Scientist: The target is an RNA polymerase sigma-70 region 2 domain-containing protein from Dictyobacter, possibly just one domain of it.

Target sequence: MNPIKTVDIMQLTNDFEKTFVEIEHVYRPRFQNVVYCLIGNTQATEEILNEIFSRAYNMLGQCSAIQLKRINVDQWLCTLALNVTNTWLSTHANLIYDTTSLSSLAS

Starting minibinder sequence: MSIKDLLKRLIEIYREFNQVDNEEISKKKKKKKKKKLIKKRAKLVVKIQENEDEEMTEDQELLYMILIQQFSEEAEEYLGISEDELLDYIRENQ

The predicted pose of the binder on its target:
Amino acid sequence: MNPIKTVDIMQLTNDFEKTFVEIEHVYRPRFQNVVYCLIGNTQATEEILNEIFSRAYNMLGQCSAIQLKRINVDQWLCTLALNVTNTWLSTHANLIYDTTSLSSLAS
Amino acid sequence: MSIKDLLKRLIEIYREFNQVDNEEISKKKKKKKKKKLIKKRAKLVVKIQENEDEEMTEDQELLYMILIQQFSEEAEEYLGISEDELLDYIRENQ
Repeated sequence: MNPIKTVDIMQLTNDFEKTFVEIEHVYRPRFQNVVYCLIGNTQATEEILNEIFSRAYNMLGQCSAIQLKRINVDQWLCTLALNVTNTWLSTHANLIYDTTSLSSLAS
Repeated sequence: MSIKDLLKRLIEIYREFNQVDNEEISKKKKKKKKKKLIKKRAKLVVKIQENEDEEMTEDQELLYMILIQQFSEEAEEYLGISEDELLDYIRENQ
């Protein structure tokens, strides 16, 4: 539903809390799959997702209407997810990767 | 080599790249290892771009976008060349 998601940026200026809950509801499952592929650890994946959406909440809450109009949510969240995941990895040496994480790419 | 296999290798490189700074080696050796990993990633990117037989699923596309997001910045930082120059070099030396 492309037009509805694009308009949701304007909805952040009208009802930030409701709109952010909707954004997280839509995007969290997709990023859970992707982050799990990257990290290979269920607990670490949940920690990373919590941090991603905590940072997204704070950053979007500080955006002006002009800044919000410039955000591509998919790309913006991908950049945030990468930054959070990289930071997590750099601070958690010797992570044990679940060998089954890569098999999820087939389905 | 399938898209799934190529993505698995990209993930392995991603994980190794992010652990280089935790190794007990000199800063110069860490930089040298990062350069090697960037070149390995470039080879896999070229193979993915040349794969005409298989389309990525939606989740694979999202994963791939994340895996290559800093590729241009890393090529510039560690190899001193643009992403396009690196990929062209790989294609010419296959």

Colleague: Every structure and outcome here is a computed view of the interface, with nothing measured in a lab.

Scientist: If the binder carried lysine in place of Glu12 and arginine in place of Gln69, would it bind more strongly?

Colleague: No, predicted binding stays about the same. Position 12 only grazes target Leu102 with either charge. Arg69 keeps the glutamine's hydrogen bond to target Thr79 and packing on Leu82, and also reaches Cys78 and the backbone of Gln75, to no evident benefit. The starting sequence remains the working design.

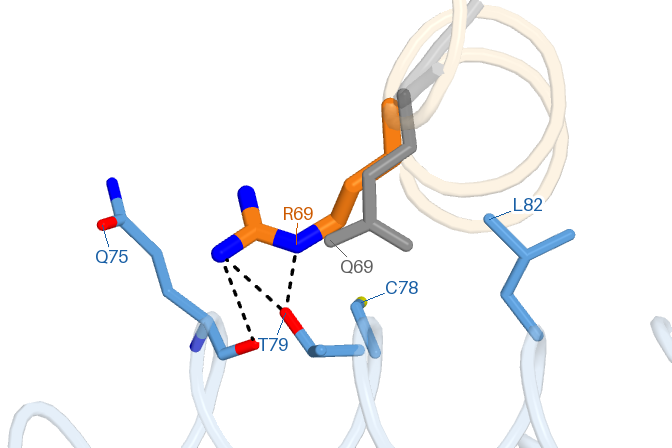
Arginine in place of Gln69 near target Gln75, Cys78, Thr79 and Leu82, with the old side chain gray, the new one orange and target residues blue. Each close-up shows one of several predicted models, with close polar atoms joined by dashes; the description keeps to bonds found in a majority of the models.

Scientist: I only have budget for mutants that improve binding. Does lysine in place of Arg15, with glutamate in place of Gln69, qualify?

Colleague: It doesn't; predicted binding goes down. Arg15, on the binder's first helix, hydrogen-bonds to target Ser101 and the backbone of Cys37 and Leu38, while lying against Tyr97. Lysine keeps only the Tyr97 contact. Since Glu69 retains the glutamine's contacts, I suspect the loss of arginine's branched tip, which can donate hydrogen bonds in several directions.

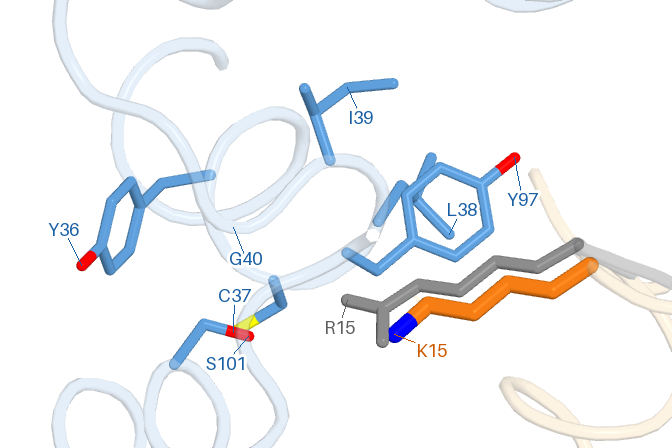
Lysine in place of Arg15, with target Cys37, Leu38, Tyr97 and Ser101.

Scientist: Which direction does binding move with tyrosine in place of Asn18 and lysine in place of Met65?

Colleague: Nowhere; the prediction stays flat. Tyr18 keeps the contact with target Leu89 and adds a hydrogen bond to Asn86. Lys65 trades packing on target Cys78 for a hydrogen bond to Gln75, and binder Leu62 loses Cys78 too. Gains and losses may cancel.

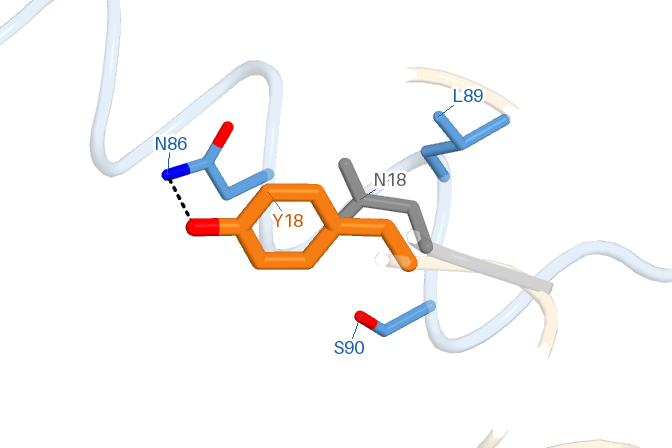
Tyrosine in place of Asn18, with target Asn86, Leu89 and Ser90.

Scientist: With serine in place of Arg15 and tyrosine in place of Asn22, does the binder hold the target more or less avidly?

Colleague: Less avidly, the prediction suggests. Ser15 makes none of arginine's hydrogen bonds and only brushes target Tyr97, while Tyr22 rests on target Ala93 as the asparagine did. Serine is probably too short for the job.

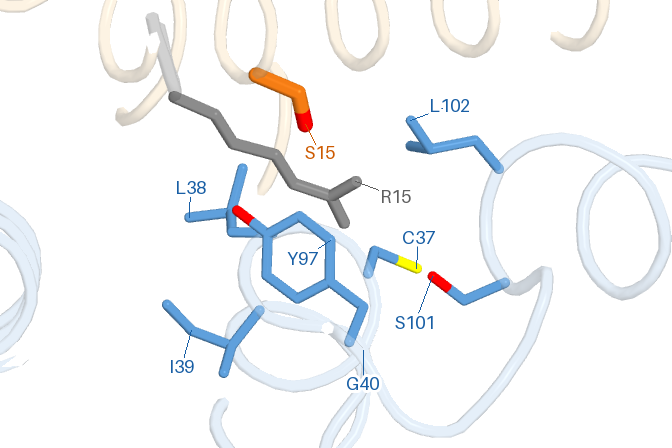
Serine in place of Arg15, with target Cys37, Leu38, Tyr97 and Ser101.

Scientist: Is methionine in place of Ile11, with leucine in place of Tyr14, harmful or helpful to the complex?

Colleague: Very harmful in the prediction, which finds no reliable binding arrangement. Ile11 sat against target Cys37, Leu38 and Leu102. Tyr14 covered target Leu38, Thr85 and Leu89 and hydrogen-bonded to Asn86. Leucine lacks that hydroxyl and methionine is more flexible than isoleucine, but I can't separate their effects.

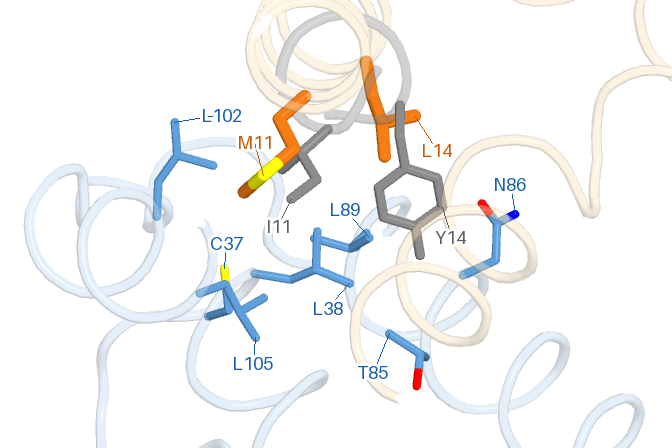
Methionine in place of Ile11 and leucine in place of Tyr14, with target Cys37, Leu38, Asn86 and Leu89.

Scientist: Would methionine in place of Ile11 strengthen binding if paired with glutamine in place of Asn18?

Colleague: No, predicted binding weakens sharply, again without a trustworthy pose. Asn18 touched only target Leu89, and glutamine is a modest change. Met11 is common to both mutants, so I suspect its long, unbranched chain fits poorly around target Leu38, though it never appears alone.

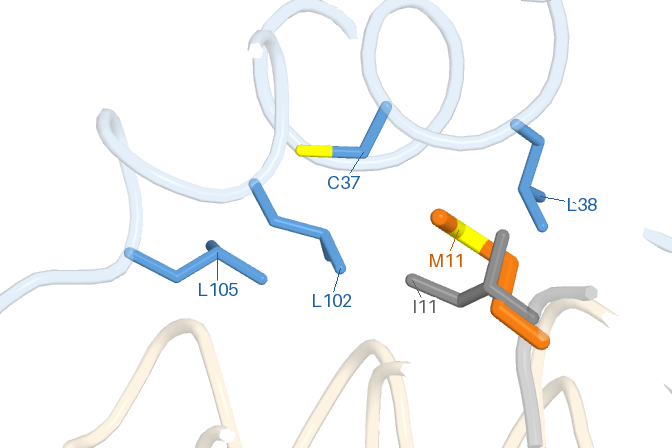
Methionine in place of Ile11, with target Cys37, Leu38, Leu102 and Leu105.

Scientist: Does asparagine in place of Asp59, with phenylalanine in place of Leu63, earn a place in my budget?

Colleague: It doesn't; predicted binding falls. On the binder's third helix, Asn59 gives up the aspartate's hydrogen bond to target Asn33 and touches Ser107 instead. Phe63 keeps target Val34 and Leu105 but exchanges Leu38 for Cys37. Either the lost hydrogen bond or a poorly seated ring could be responsible.

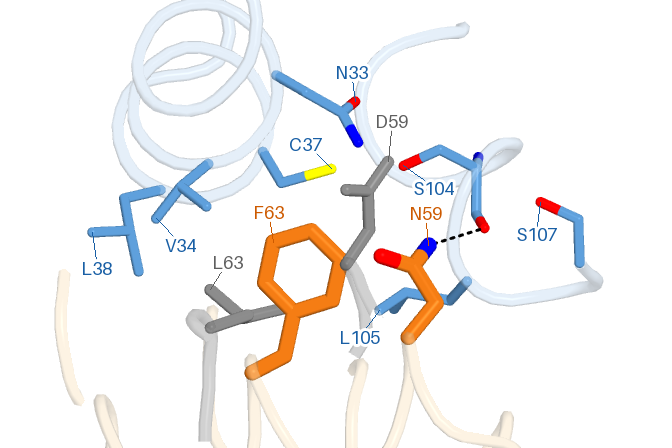
Phenylalanine in place of Leu63 and asparagine in place of Asp59, with target Asn33, Val34, Cys37, Leu38 and Leu105.

Scientist: Which way does binding go with methionine in place of Arg15 and leucine in place of Asn18?

Colleague: Steeply downward in the prediction, with no dependable pose. Methionine is long but cannot supply arginine's hydrogen bonds to the target backbone and Ser101, which fits the earlier losses at position 15. Leu18, replacing a polar residue beside target Leu89, may contribute too.

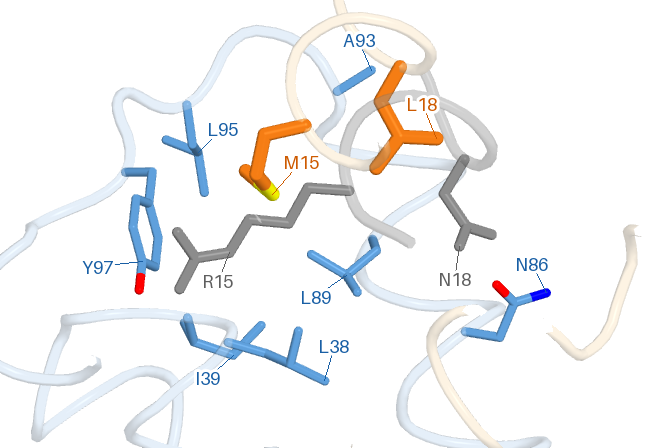
Methionine in place of Arg15 and leucine in place of Asn18, with target Leu38, Leu89 and Tyr97.

Scientist: After putting isoleucine in place of Lys8 and tyrosine in place of Gln69, is binding more or less avid?

Colleague: Apparently neither; predicted binding looks unchanged. Ile8 leans on target Leu102 as lysine did. Tyr69 keeps target Leu82 but loses Thr79, hydrogen bond included, so that bond seems dispensable. The working design is still the starting one.

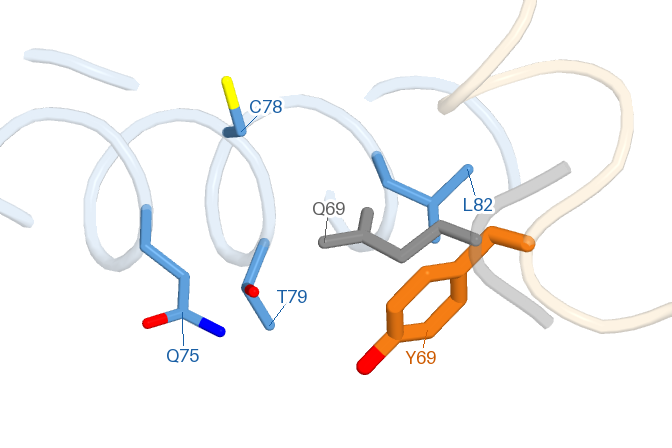
Tyrosine in place of Gln69, with target Cys78, Thr79 and Leu82.

Scientist: Is valine in place of Lys4, with tyrosine in place of Ile11, harmful or helpful?

Colleague: Harmful, as modelled. The binder shifts, and Tyr11 leaves target Cys37 and Leu102 for Leu82, Thr85 and Leu89. Val4 meets target Cys37, where lysine had skimmed the region around Leu105. Binder Tyr14 loses target Leu38 and Leu89, and binder Arg15 loses its bond to the Cys37 backbone. The ring may be too bulky for isoleucine's spot.

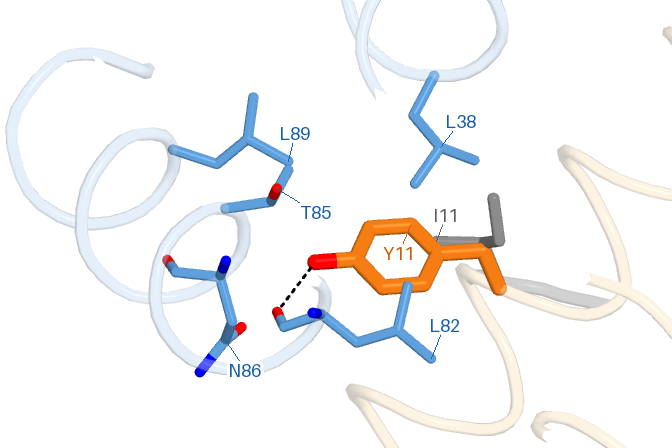
Tyrosine in place of Ile11, with the old binder laid onto the new pose, beside target Leu38, Leu82, Thr85 and Leu89.

Scientist: If the binder carried glutamate in place of Arg15 and isoleucine in place of Leu62, would binding get stronger?

Colleague: No, it is predicted to weaken greatly, and no convincing pose emerges. Glutamate cannot donate hydrogen bonds to backbone carbonyls as arginine can. Leu62 nestled among target Arg30, Phe31, Val34 and Cys78, and isoleucine's different branching might disturb that fit as well.

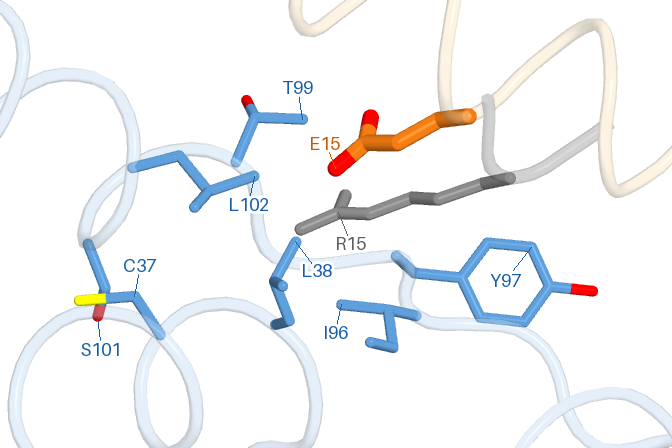
Glutamate in place of Arg15, with target Cys37, Leu38, Tyr97 and Ser101.

Scientist: Does glutamate in place of Arg15 make my budget when paired with glutamate in place of Gln60?

Colleague: It doesn't; predicted binding drops a long way. Position 60 has no lasting target contact before or after, which points to position 15. Glu15 loses arginine's hydrogen bonds and merely grazes target Leu38, its negative charge probably ill suited to the backbone oxygens nearby. Binder Leu63 also loses target Leu105.

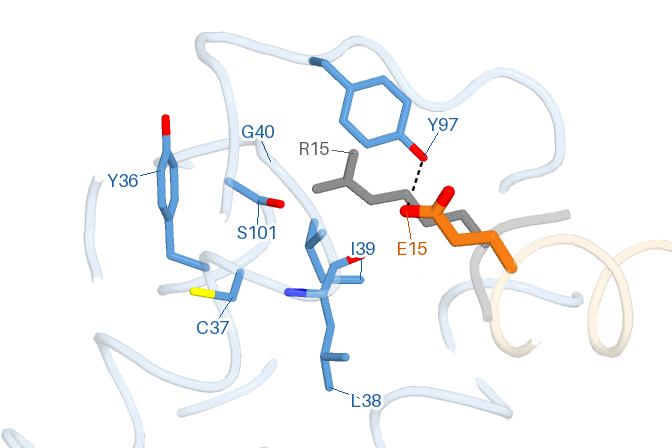
Glutamate in place of Arg15, with target Cys37, Leu38, Gly40, Tyr97 and Ser101.

Scientist: Where does binding move with leucine in place of Lys8 and tyrosine in place of Leu63?

Colleague: Downward, by the prediction. Leu8 keeps target Leu102 and adds Leu105. Tyr63 holds target Val34 and Leu105 but swaps Leu38 for Asn33. Both aromatic replacements at 63 lose Leu38, so leucine's shape probably suits this hydrophobic patch better.

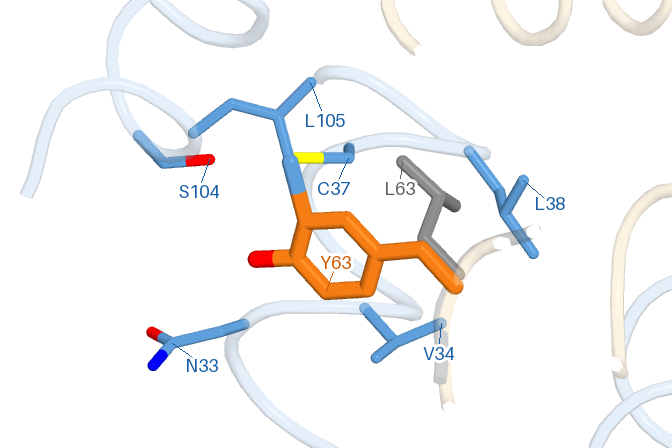
Tyrosine in place of Leu63, with target Asn33, Val34, Leu38 and Leu105.

Scientist: With arginine in place of Lys32 and isoleucine in place of Lys33, is the target bound more or less avidly?

Colleague: More avidly, the prediction suggests, and this mutant becomes the working design. Both positions lie on the binder's second helix and make no steady target contact before or after, so the contacts don't explain the gain.

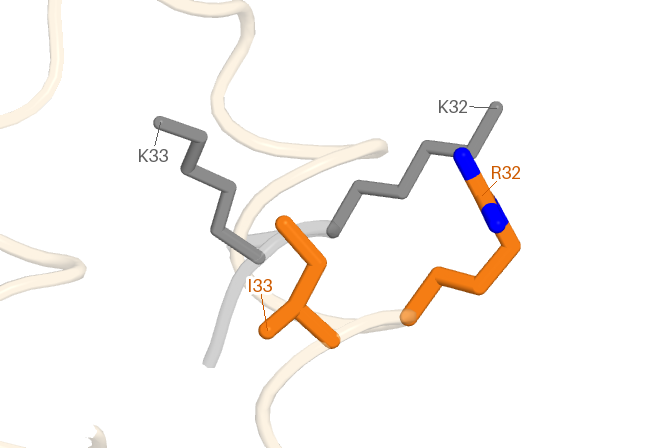
Arginine in place of Lys32 and isoleucine in place of Lys33, with no target residue close enough to draw.

Scientist: On that working design, is leucine in place of Ile11, with tyrosine in place of Glu58, harmful or helpful?

Colleague: Helpful, as modelled, and both edits join the working design. Leu11 keeps target Cys37, Leu38 and Leu102. Glu58 formed a salt bridge with target Arg30 at the start but had no stable contact after the last edits. Tyr58 lies against target Met1, Pro3, Ile4 and Arg30 and hydrogen-bonds to Asp74. A ring with a hydroxyl suits that mixed surface and plausibly drives the gain, though neither edit is isolated. Some contacts go, including binder Arg15's bond to the target Leu38 backbone.

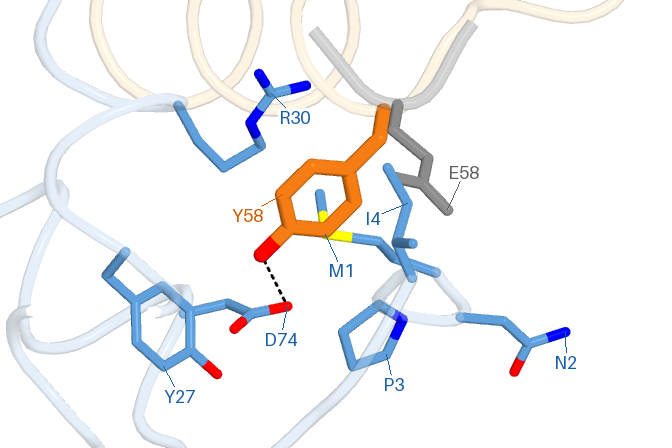
Tyrosine in place of Glu58, with target Met1, Pro3, Ile4, Arg30 and Asp74.

Scientist: Would arginine in place of Glu61 and serine in place of Leu62 strengthen binding?

Colleague: No, predicted binding becomes much weaker. Arg61 loses the glutamate's contact with target Met1. Leu62 filled the space by target Phe31, Val34 and Cys78, whereas small, polar serine hardly reaches them, probably leaving a hydrophobic gap. Binder Asp59 also loses its salt bridge to target Arg30.

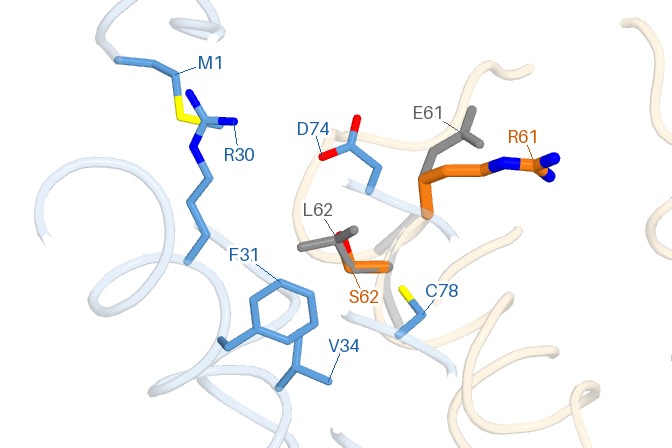
Serine in place of Leu62 and arginine in place of Glu61, with target Met1, Phe31, Val34 and Cys78.

Scientist: Is serine in place of both Leu67 and Gln70 worth my budget?

Colleague: It isn't; predicted binding falls sharply, with no credible pose. Leu67 only brushed target Leu38, and Gln70 rested on target Leu82, so the contacts hardly account for so large a loss. Serines might destabilize the binder's helix or its core.

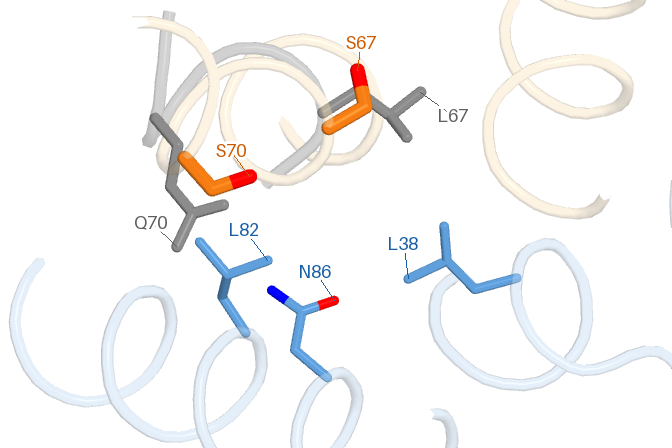
Serine in place of both Gln70 and Leu67, with target Leu38, Leu82 and Asn86.

Scientist: Which direction does binding take with tryptophan in place of Tyr58 and phenylalanine in place of Leu62?

Colleague: Far downward in the prediction. Trp58 reaches target Phe31 and Cys78 but loses Pro3 and the hydrogen bond to Asp74. Phe62 keeps leucine's partners and adds target Ala81 and Leu82. However, the binder shifts: its Lys8 and Leu11 lose target Leu102, and Leu11 also loses Cys37. The larger rings may lever the first helix out of position.

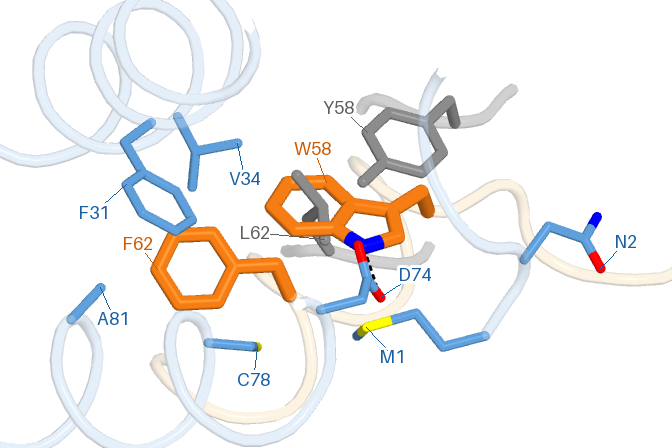
Tryptophan in place of Tyr58 and phenylalanine in place of Leu62, with target Met1, Phe31, Val34, Asp74 and Cys78.

Scientist: Which design comes out best overall?

Colleague: The working design carrying Leu11, Arg32, Ile33 and Tyr58. It is predicted to bind far better than the start, with a confidently modelled interface.

Final sequence: MSIKDLLKRLLEIYREFNQVDNEEISKKKKKRIKKKLIKKRAKLVVKIQENEDEEMTYDQELLYMILIQQFSEEAEEYLGISEDELLDYIRENQ

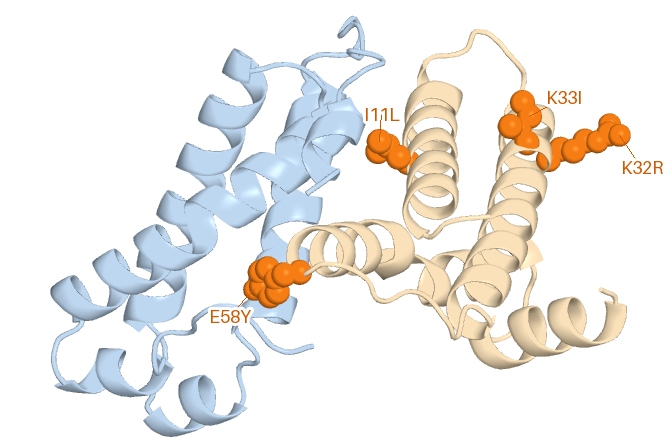
The whole final complex, with the target pale blue, the binder pale orange and side chains that differ from the start as orange spheres.

Scientist: So what does this target want from a binder?

Colleague: The predictions favor two helices covering the hydrophobic surface around target Val34, Leu38, Cys78 and Leu82, with polar anchors alongside. On the binder's first helix, they favor leucine or isoleucine at 11, tyrosine at 14 reaching target Asn86, and arginine at 15 bonding to the target backbone and Ser101. On its third helix, they favor tyrosine at 58 toward target Asp74, aspartate at 59 by target Arg30 and Asn33, and leucines at 62 and 63. Binder Ile66, Leu67 and Gln70 are worth keeping, while positions 8, 12 and 69 look tolerant.

They disfavor replacing Arg15, methionine at 11, aromatic rings at 11, 62 or 63, and serine at 62, 67 or 70. Because the edits come in pairs, these preferences are inferences, and extra contacts alone don't reliably improve predicted binding.